The binder covers a surface of a Matrin-type domain-containing protein from Enterobacterales that is made up of a cysteine-bearing loop near the N-terminus, a loop near the C-terminus and one side of a helix. The binder has 94 residues and is largely helical. All structures and changes in binding described here are predictions of a computational model, not experimental observations.

Target sequence: MALKRDKHDAVFSELVRERTNWCCDYCGNYFHHDHGNLHCSHFKSRRYKATRYHPFNAFAHCAGCHRKLGEDPYEFTIHANITYGEMTIDRVAHLAAVPIRLKPWQMDEIYQHMKTERKRLRELRAGGNIWRIEFTLPDWYQEGITYRMGEAA

Starting binder sequence: DDDDDDDIDILAKSFRHLSPKNRRKRRFFLRFAREIIKEAREYKKENGDLSFETIDQLLRKFVKKLEKDEDDPSIIFYFANKLSLALYAIVREQ

Modelled complex:
């Protein structure tokens, strides 16, 4: 059974693709007028809630690159390390291994934060920004889950 | 100096799947990117951090240089995105 997609996944996918100005993170091709062919691709599976919405666990990949990297995990790891750096990707991988349960109010905070970031990116694009713009998640999600790894042990 | 060379090597690796006909453009873009990366590292060294506003100004400078010689927005977006990743990596360093 594939994981169900919800409003959080929809906004996250939009952020991941918008931050690149609708360019594939792997091949670099521009998809601004063909949004359906640029996908939100996760390095660590969406099943891992600790990293499902982590900005550095996701990539904008065109359909061809998404399929290619899905079939070649070694190449995906190289690509991820080149994109965000080995230290960052190692942190993401460790975070993904931490079991967490997100309460409804935590999910709502994540959602509201992502909507605010989407507005900020849209305003920067309207102002003429054509390059990559990073977005964030709430600190407790993006950074604080690292400390919960030590507690889980 | 050595950090600047490492930054450029990492950036160049991200271009490894470019078509052969774009190789000459790649070298020119990397030369411009080297200047921007050096400026970013000098700014961080002098100020202790590298703000998103400064990154925005550096990327505007880079894009302005590219626009003098390149009309295709997809090529400009590609190189600007890769340089942006490199600059944000510098922000994340201790």

In the starting design, helix 4 of the binder runs across the site, from target Tyr30 to target Glu134. Binder Leu59, Arg60 and Val63, on helix 3, join Ala80 around target Trp131, while a binder loop brings Arg16 to target Glu75 and His17 to target Tyr26. Every mutation is in the binder, and each trial is built on and compared with the running best, initially the starting design.

Trial 1 introduces Ile10Phe/Tyr78Arg/Asn81Lys, and predicted binding is weaker. Binder Ile10, in helix 1, has no persistent target contact beforehand. On helix 4, Tyr78 rests against target Cys27 and Gly28, and Asn81 hydrogen-bonds to the backbone of target Thr20 and Arg132. The variant cannot be placed reliably on the target, so its contacts are unknown. Long, positively charged side chains may be poor substitutes for a flat ring and a short amide, but no single mutation can be blamed.

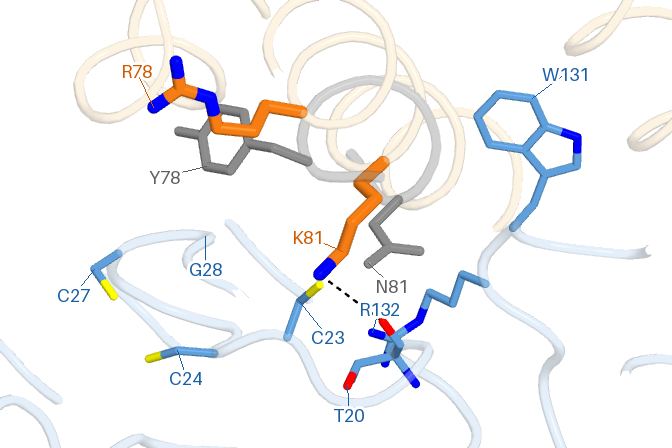
Asn81Lys and Tyr78Arg near target Thr20, Cys27, Gly28 and Arg132, with old side chains in gray, new ones in orange and target residues in blue. Here and below, any dashes link polar atoms that lie close in one sampled model; the text counts only contacts that most of the models share.

Trial 2, Arg16Phe/Ile76Pro/Lys82Thr, gives weaker predicted binding. Before the change, binder Arg16 forms a salt bridge with target Glu75, Ile76 grazes target Ile130, and Lys82 hydrogen-bonds to the backbone of target Asp25. Again, no dependable arrangement of the complex emerges. Phenylalanine cannot form the salt bridge, proline may distort helix 4, and threonine lacks the reach of lysine; any of these could contribute.

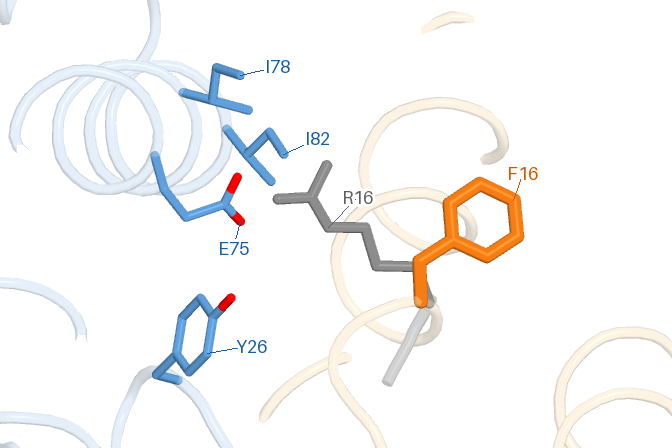
Arg16Phe with target Tyr26, Glu75, Ile78 and Ile82.

With Asp6Arg/Leu18Ala in trial 3, predicted binding is much stronger. Neither binder position, 6 in helix 1 or 18 in the following loop, makes sustained contact with the target before or after, and binder Ser74 loses its contact with target Tyr30. The contacts therefore do not explain the gain. An indirect effect on the binder's acidic N-terminus or on the shape of its loop is possible. Both mutations are carried forward.

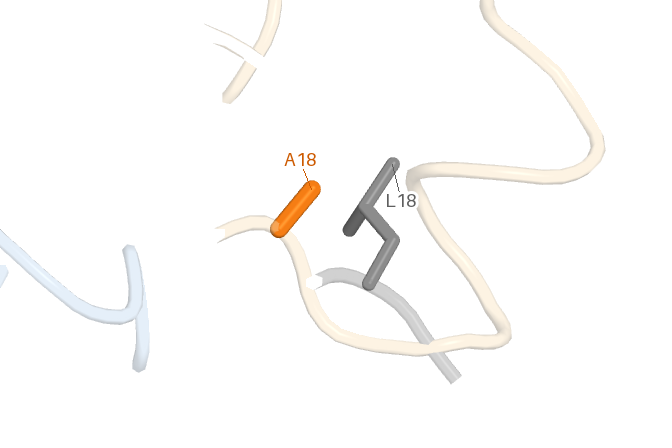
Leu18Ala, with no target residue near enough to be drawn.

In trial 4, Arg16Asn weakens predicted binding. In the running best, this loop arginine pairs with target Glu75 and lies against target Ile78 and Ile82. Asparagine holds none of these contacts. Binder Asn81 also loses its hydrogen bond to the backbone of target Arg132, although binder Lys82 forms one to that of target Asp25. Arginine probably suits this helix of the target because it offers both a charged tip for the glutamate and a long aliphatic stem for the isoleucines.

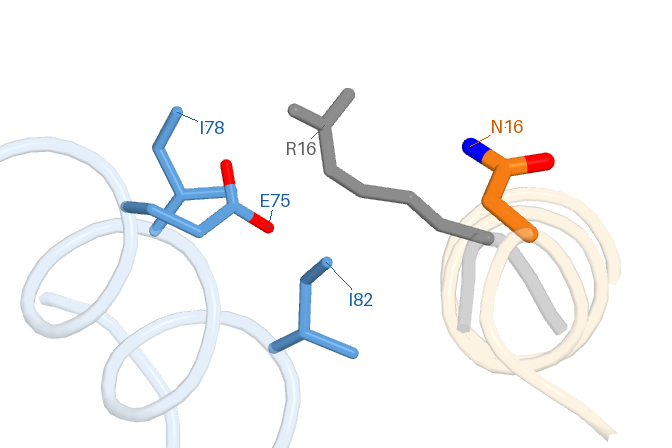
Arg16Asn with target Glu75, Ile78 and Ile82.

Trial 5 tests Leu85Val, for which predicted binding is weaker. Binder Leu85, on helix 4, sits against target Thr83, Tyr84 and Arg132. The shorter valine retains Thr83 and Arg132 but no longer reaches Tyr84, and binder Asn81 loses its packing against target Arg132. New contacts from binder Lys13 to target Ile82 and from binder Lys82 to target Asp25 do not compensate. The recess appears to need the extra length of leucine.

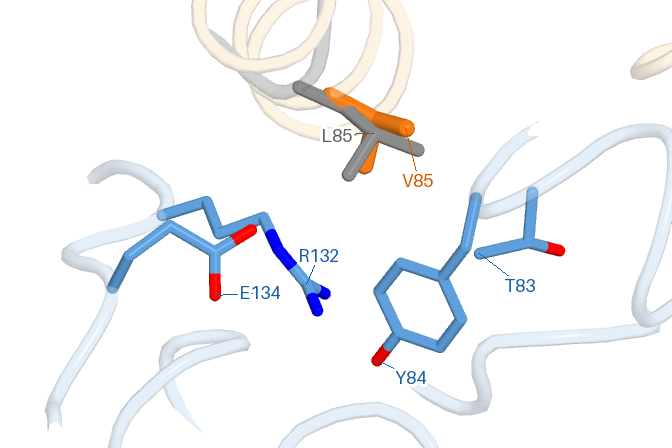
Leu85Val with target Thr83, Tyr84, Arg132 and Glu134.

Ser84Ile, in trial 6, leaves predicted binding weaker. Binder Ser84, also on helix 4, touches target Arg132 and hydrogen-bonds to its backbone. Isoleucine keeps the touch but has no hydroxyl for the bond, and the nearby binder Asn81 loses its packing against the same arginine. Binder Asp56 gains a hydrogen bond to target Trp131, without making up the difference. An exposed stretch of target backbone is probably better served by a small polar partner than by added hydrophobic bulk.

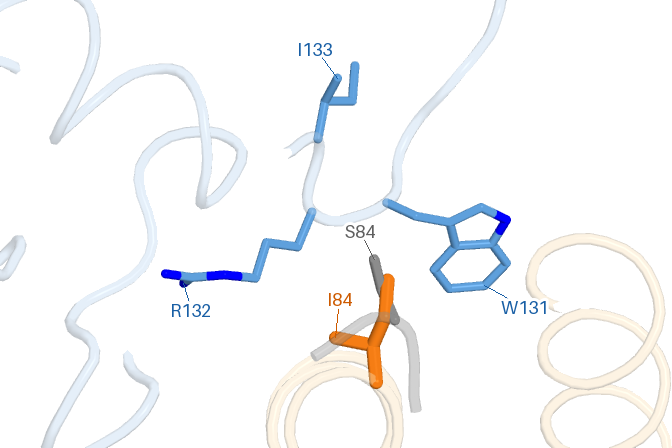
Ser84Ile with target Trp131, Arg132 and Ile133.

Trial 7 makes the mutation Arg92Leu, and predicted binding becomes weaker. In the running best, binder Arg92 extends from the end of helix 4 to target Phe56, whereas leucine makes no lasting target contact. Although leucine is chemically compatible with an aromatic ring, it seems too short to reach this one.

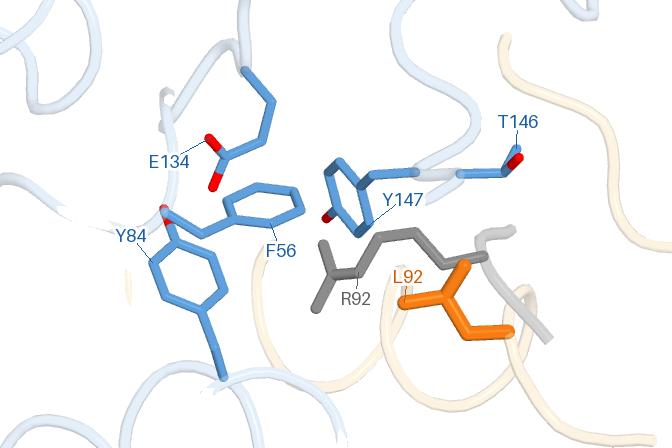
Arg92Leu with target Phe56, Tyr84 and Glu134.

For Arg92Ile in trial 8, the model predicts weaker binding as well. Isoleucine likewise gives up the contact with target Phe56, and binder Asn81 loses its hydrogen bond to the backbone of target Arg132. The two variants suggest that hydrophobicity at binder position 92 cannot replace the reach, or perhaps the charge, of arginine.

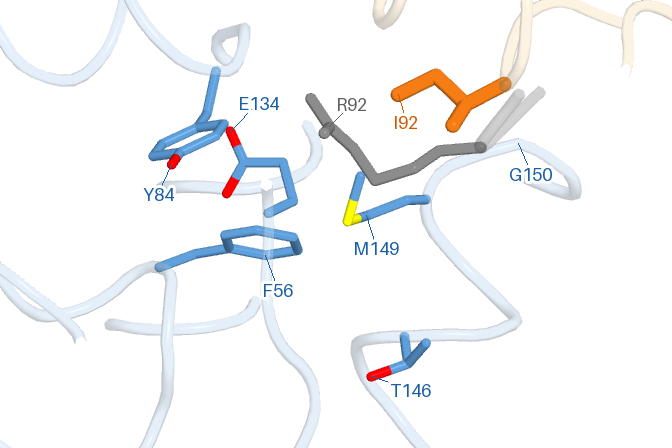
Arg92Ile with target Phe56, Tyr84 and Glu134.

Trial 9 combines Ile10Phe/Leu59Ile/Asn81His, with weaker predicted binding as the result. Binder Phe10 only brushes target residues 82 to 85, and Ile59 stays against target Trp131 as leucine did. His81 touches target Thr20 and Arg132, but exchanges the asparagine's hydrogen bonds to their backbone for a bond to target Asp25. Elsewhere, binder Tyr78 loses target Gly28, and binder Asp56 gains a hydrogen bond to target Trp131. The loss of the backbone bonds is a plausible cause, though it is not tested separately.

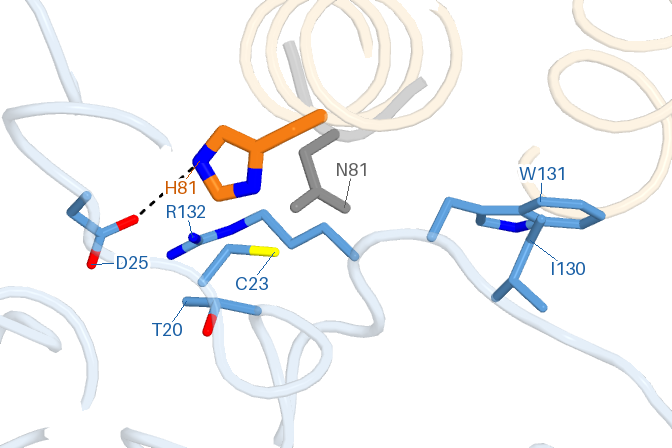
Asn81His with target Thr20, Asp25 and Arg132.

In trial 10, Leu59Met makes predicted binding much stronger. Both the old and the new side chain lie against target Trp131 from helix 3, so the contact partner is unchanged and does not itself account for the gain. Methionine is unbranched and flexible, and its polarizable sulfur interacts well with aromatic rings, so it may fit the indole more closely. Met59 joins Arg6 and Ala18 in the running best.

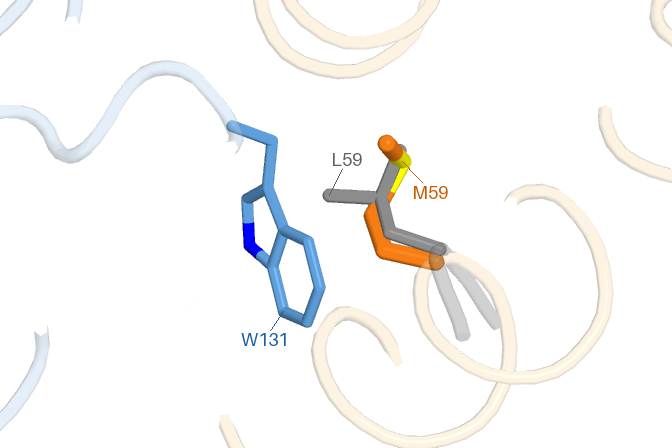
Leu59Met with target Trp131.

Trial 11 introduces Val63Trp/Phe77Leu/Asn81His, and predicted binding is much weaker. Binder Val63, on helix 3, contacts target Ile130 and Trp131, but the tryptophan meets only Ile130. Leu77, on helix 4, keeps the phenylalanine's contacts with target Tyr30 and Ile130. His81 again bonds to target Asp25, in place of the asparagine's bond to the backbone of target Thr20. Binder Ser84 loses target Trp131, while binder Arg92 gains target Tyr84. Disturbed packing around Trp131 and the lost backbone bond may both matter, but their shares cannot be separated.

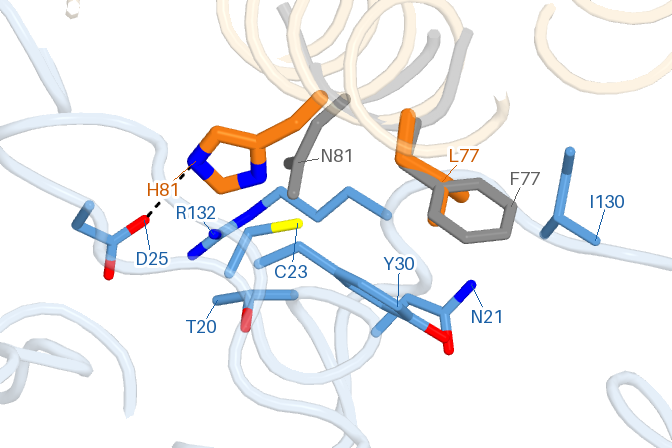
Asn81His and Phe77Leu with target Thr20, Asp25, Tyr30, Ile130 and Arg132.

With Ala18Lys/Asp56Pro/Phe77Tyr in trial 12, binding is predicted to be far weaker. Binder Lys18 forms a hydrogen bond to target Asn29, where alanine had no contact, and Tyr77 adds target Cys23 to Tyr30 and Ile130. Binder Asp56 lightly touches target Asn129 and Trp131, and proline keeps only the latter. Despite these additions and a bond from binder Lys82 to target Asp25, binder His17 loses its hydrogen bonds to target Tyr26 and Glu75, and binder Asn81 loses its bond to target Thr20. A proline in helix 3 or an extra hydroxyl at position 77 could shift the fit, but neither is isolated.

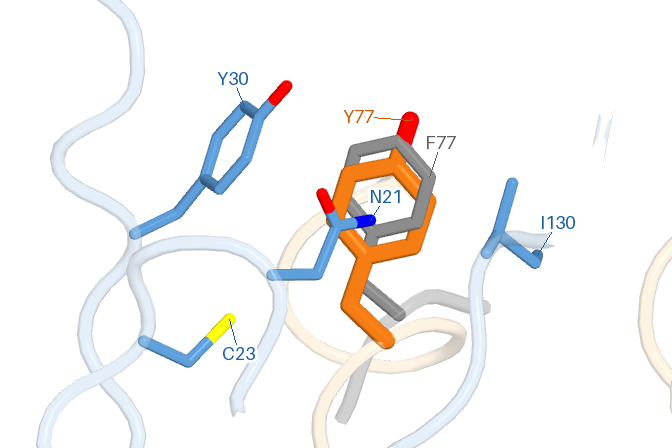
Phe77Tyr with target Asn21, Cys23, Tyr30 and Ile130.

Trial 13, Val63Phe/Ala80Val/Arg92Met, leaves predicted binding about the same. Binder Phe63 keeps both target Ile130 and Trp131, and Val80 adds Ile130 to the alanine's contact with Trp131. Met92 still reaches target Phe56, unlike leucine or isoleucine, but lacks the arginine's hydrogen bond to the backbone of target Tyr84. Binder Asn81 loses its packing against target Thr20. The result is consistent with a need for length at position 92, although gains and losses may be cancelling. These mutations are not retained.

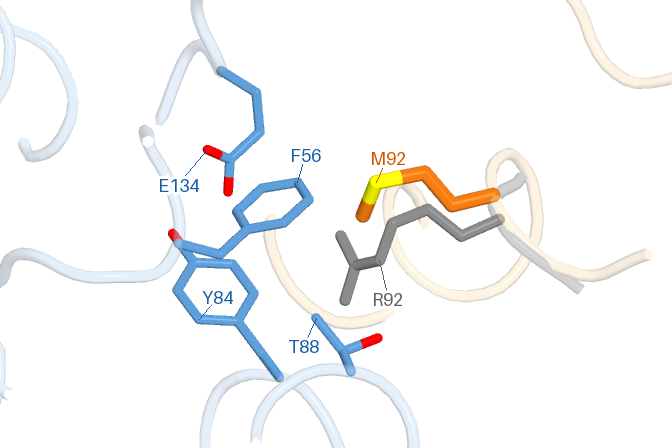
Arg92Met with target Phe56, Tyr84 and Glu134.

His17Gly, in trial 14, produces essentially no change in predicted binding. The binder's loop histidine rests on target Tyr26 and hydrogen-bonds to Tyr26 and Glu75, whereas glycine only skims target Tyr26 and Cys27. In exchange, binder Ser19 forms a main-chain hydrogen bond with target Cys27 and another bond to target Asn29, and binder Arg16 gains contact with target Ile82. Glycine may let the loop settle into a different but equally favorable position. The running best keeps His17.

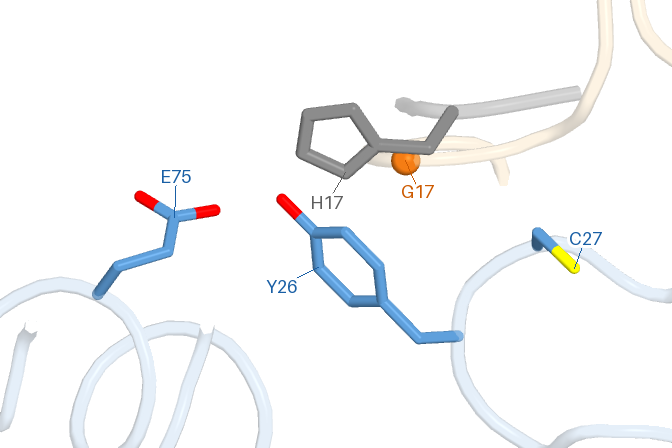
His17Gly with target Tyr26, Cys27 and Glu75.

Trial 15 tests Tyr88Gln, and predicted binding is stronger. On helix 4, both side chains contact target Glu134. Elsewhere, binder Arg60 gains a hydrogen bond to the backbone of target Gly127, and binder Asn81 loses its packing against target Thr20. A flexible polar amide may sit beside the charged glutamate more easily than a bulky ring does, though the local contacts do not establish this. Gln88 is carried forward.

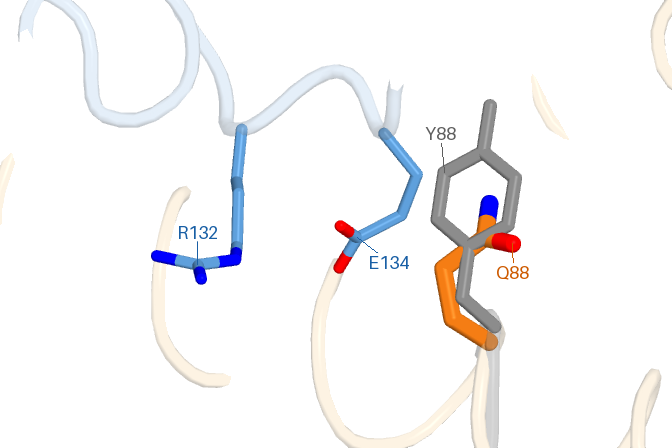
Tyr88Gln with target Arg132 and Glu134.

Trial 16 combines His17Gly/Ser74Gly/Phe77Ile, which strengthens predicted binding. Binder Gly17 again gives up the histidine's hydrogen bonds, and binder Ser19 again pairs with the main chain of target Cys27. Gly74 lightly meets target Tyr30, where serine had no stable contact, and Ile77 adds target Asn21 to Tyr30 and Ile130. Binder Asn22 now bonds to the backbone of target Gly28 and binder Tyr78 reaches target Cys23, while binder Gln88 and Arg92 lose target Glu134 and Phe56, respectively. The smaller side chains may let the binder lie closer to the cysteine-bearing loop. Since His17Gly alone is neutral, the gain probably involves one or both helix 4 mutations, possibly together with it. All three are retained.

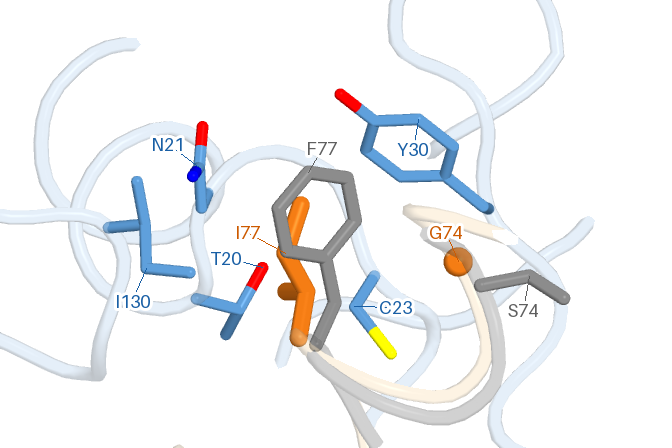
Phe77Ile and Ser74Gly with target Asn21, Cys23, Tyr30 and Ile130.

The design from trial 16 is the best overall, carrying Asp6Arg/His17Gly/Leu18Ala/Leu59Met/Ser74Gly/Phe77Ile/Tyr88Gln. Its predicted binding is much stronger than that of the starting design, and its interface is modelled with confidence.

Final binder sequence: DDDDDRDIDILAKSFRGASPKNRRKRRFFLRFAREIIKEAREYKKENGDLSFETIDQLMRKFVKKLEKDEDDPGIIIYFANKLSLALQAIVREQ

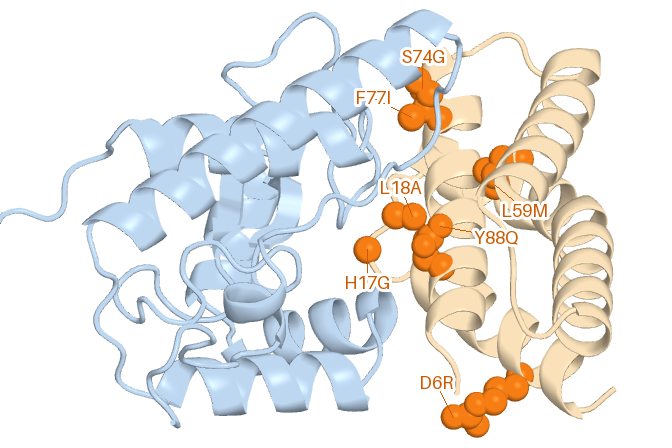
The whole final complex, with the target in pale blue, the binder in pale orange and side chains that differ from the start as orange spheres.

The predictions favor a binder that surrounds target Trp131 and Ile130 with close, largely nonpolar packing: methionine at binder position 59, supported by Arg60, Val63 and Ala80. Beside this patch, they favor compact polar side chains, binder Asn81 and Ser84, that hydrogen-bond to the backbone of target Thr20 and Arg132. Binder position 85 is best filled by a hydrophobic residue long enough to reach target Tyr84, such as leucine, and position 16 by an arginine spanning target Glu75, Ile78 and Ile82. Glutamine is preferred to tyrosine at binder position 88. Along the target's cysteine-bearing loop, the favored arrangement combines binder Ile77 and Tyr78, glycines at 17 and 74, and backbone-directed bonds from Ser19 and Asn22. Arg6 and Ala18 are favored as a pair despite making no steady contact.

The predictions disfavor shortening binder Arg16 or Leu85, replacing Ser84 with a bulky hydrophobic residue, and placing leucine or isoleucine at position 92, at least while that position reaches target Phe56. Replacing Asn81, putting tryptophan at 63 and introducing proline into the contacting helices also warrant caution, although these appear only alongside other mutations in designs with weaker predicted binding.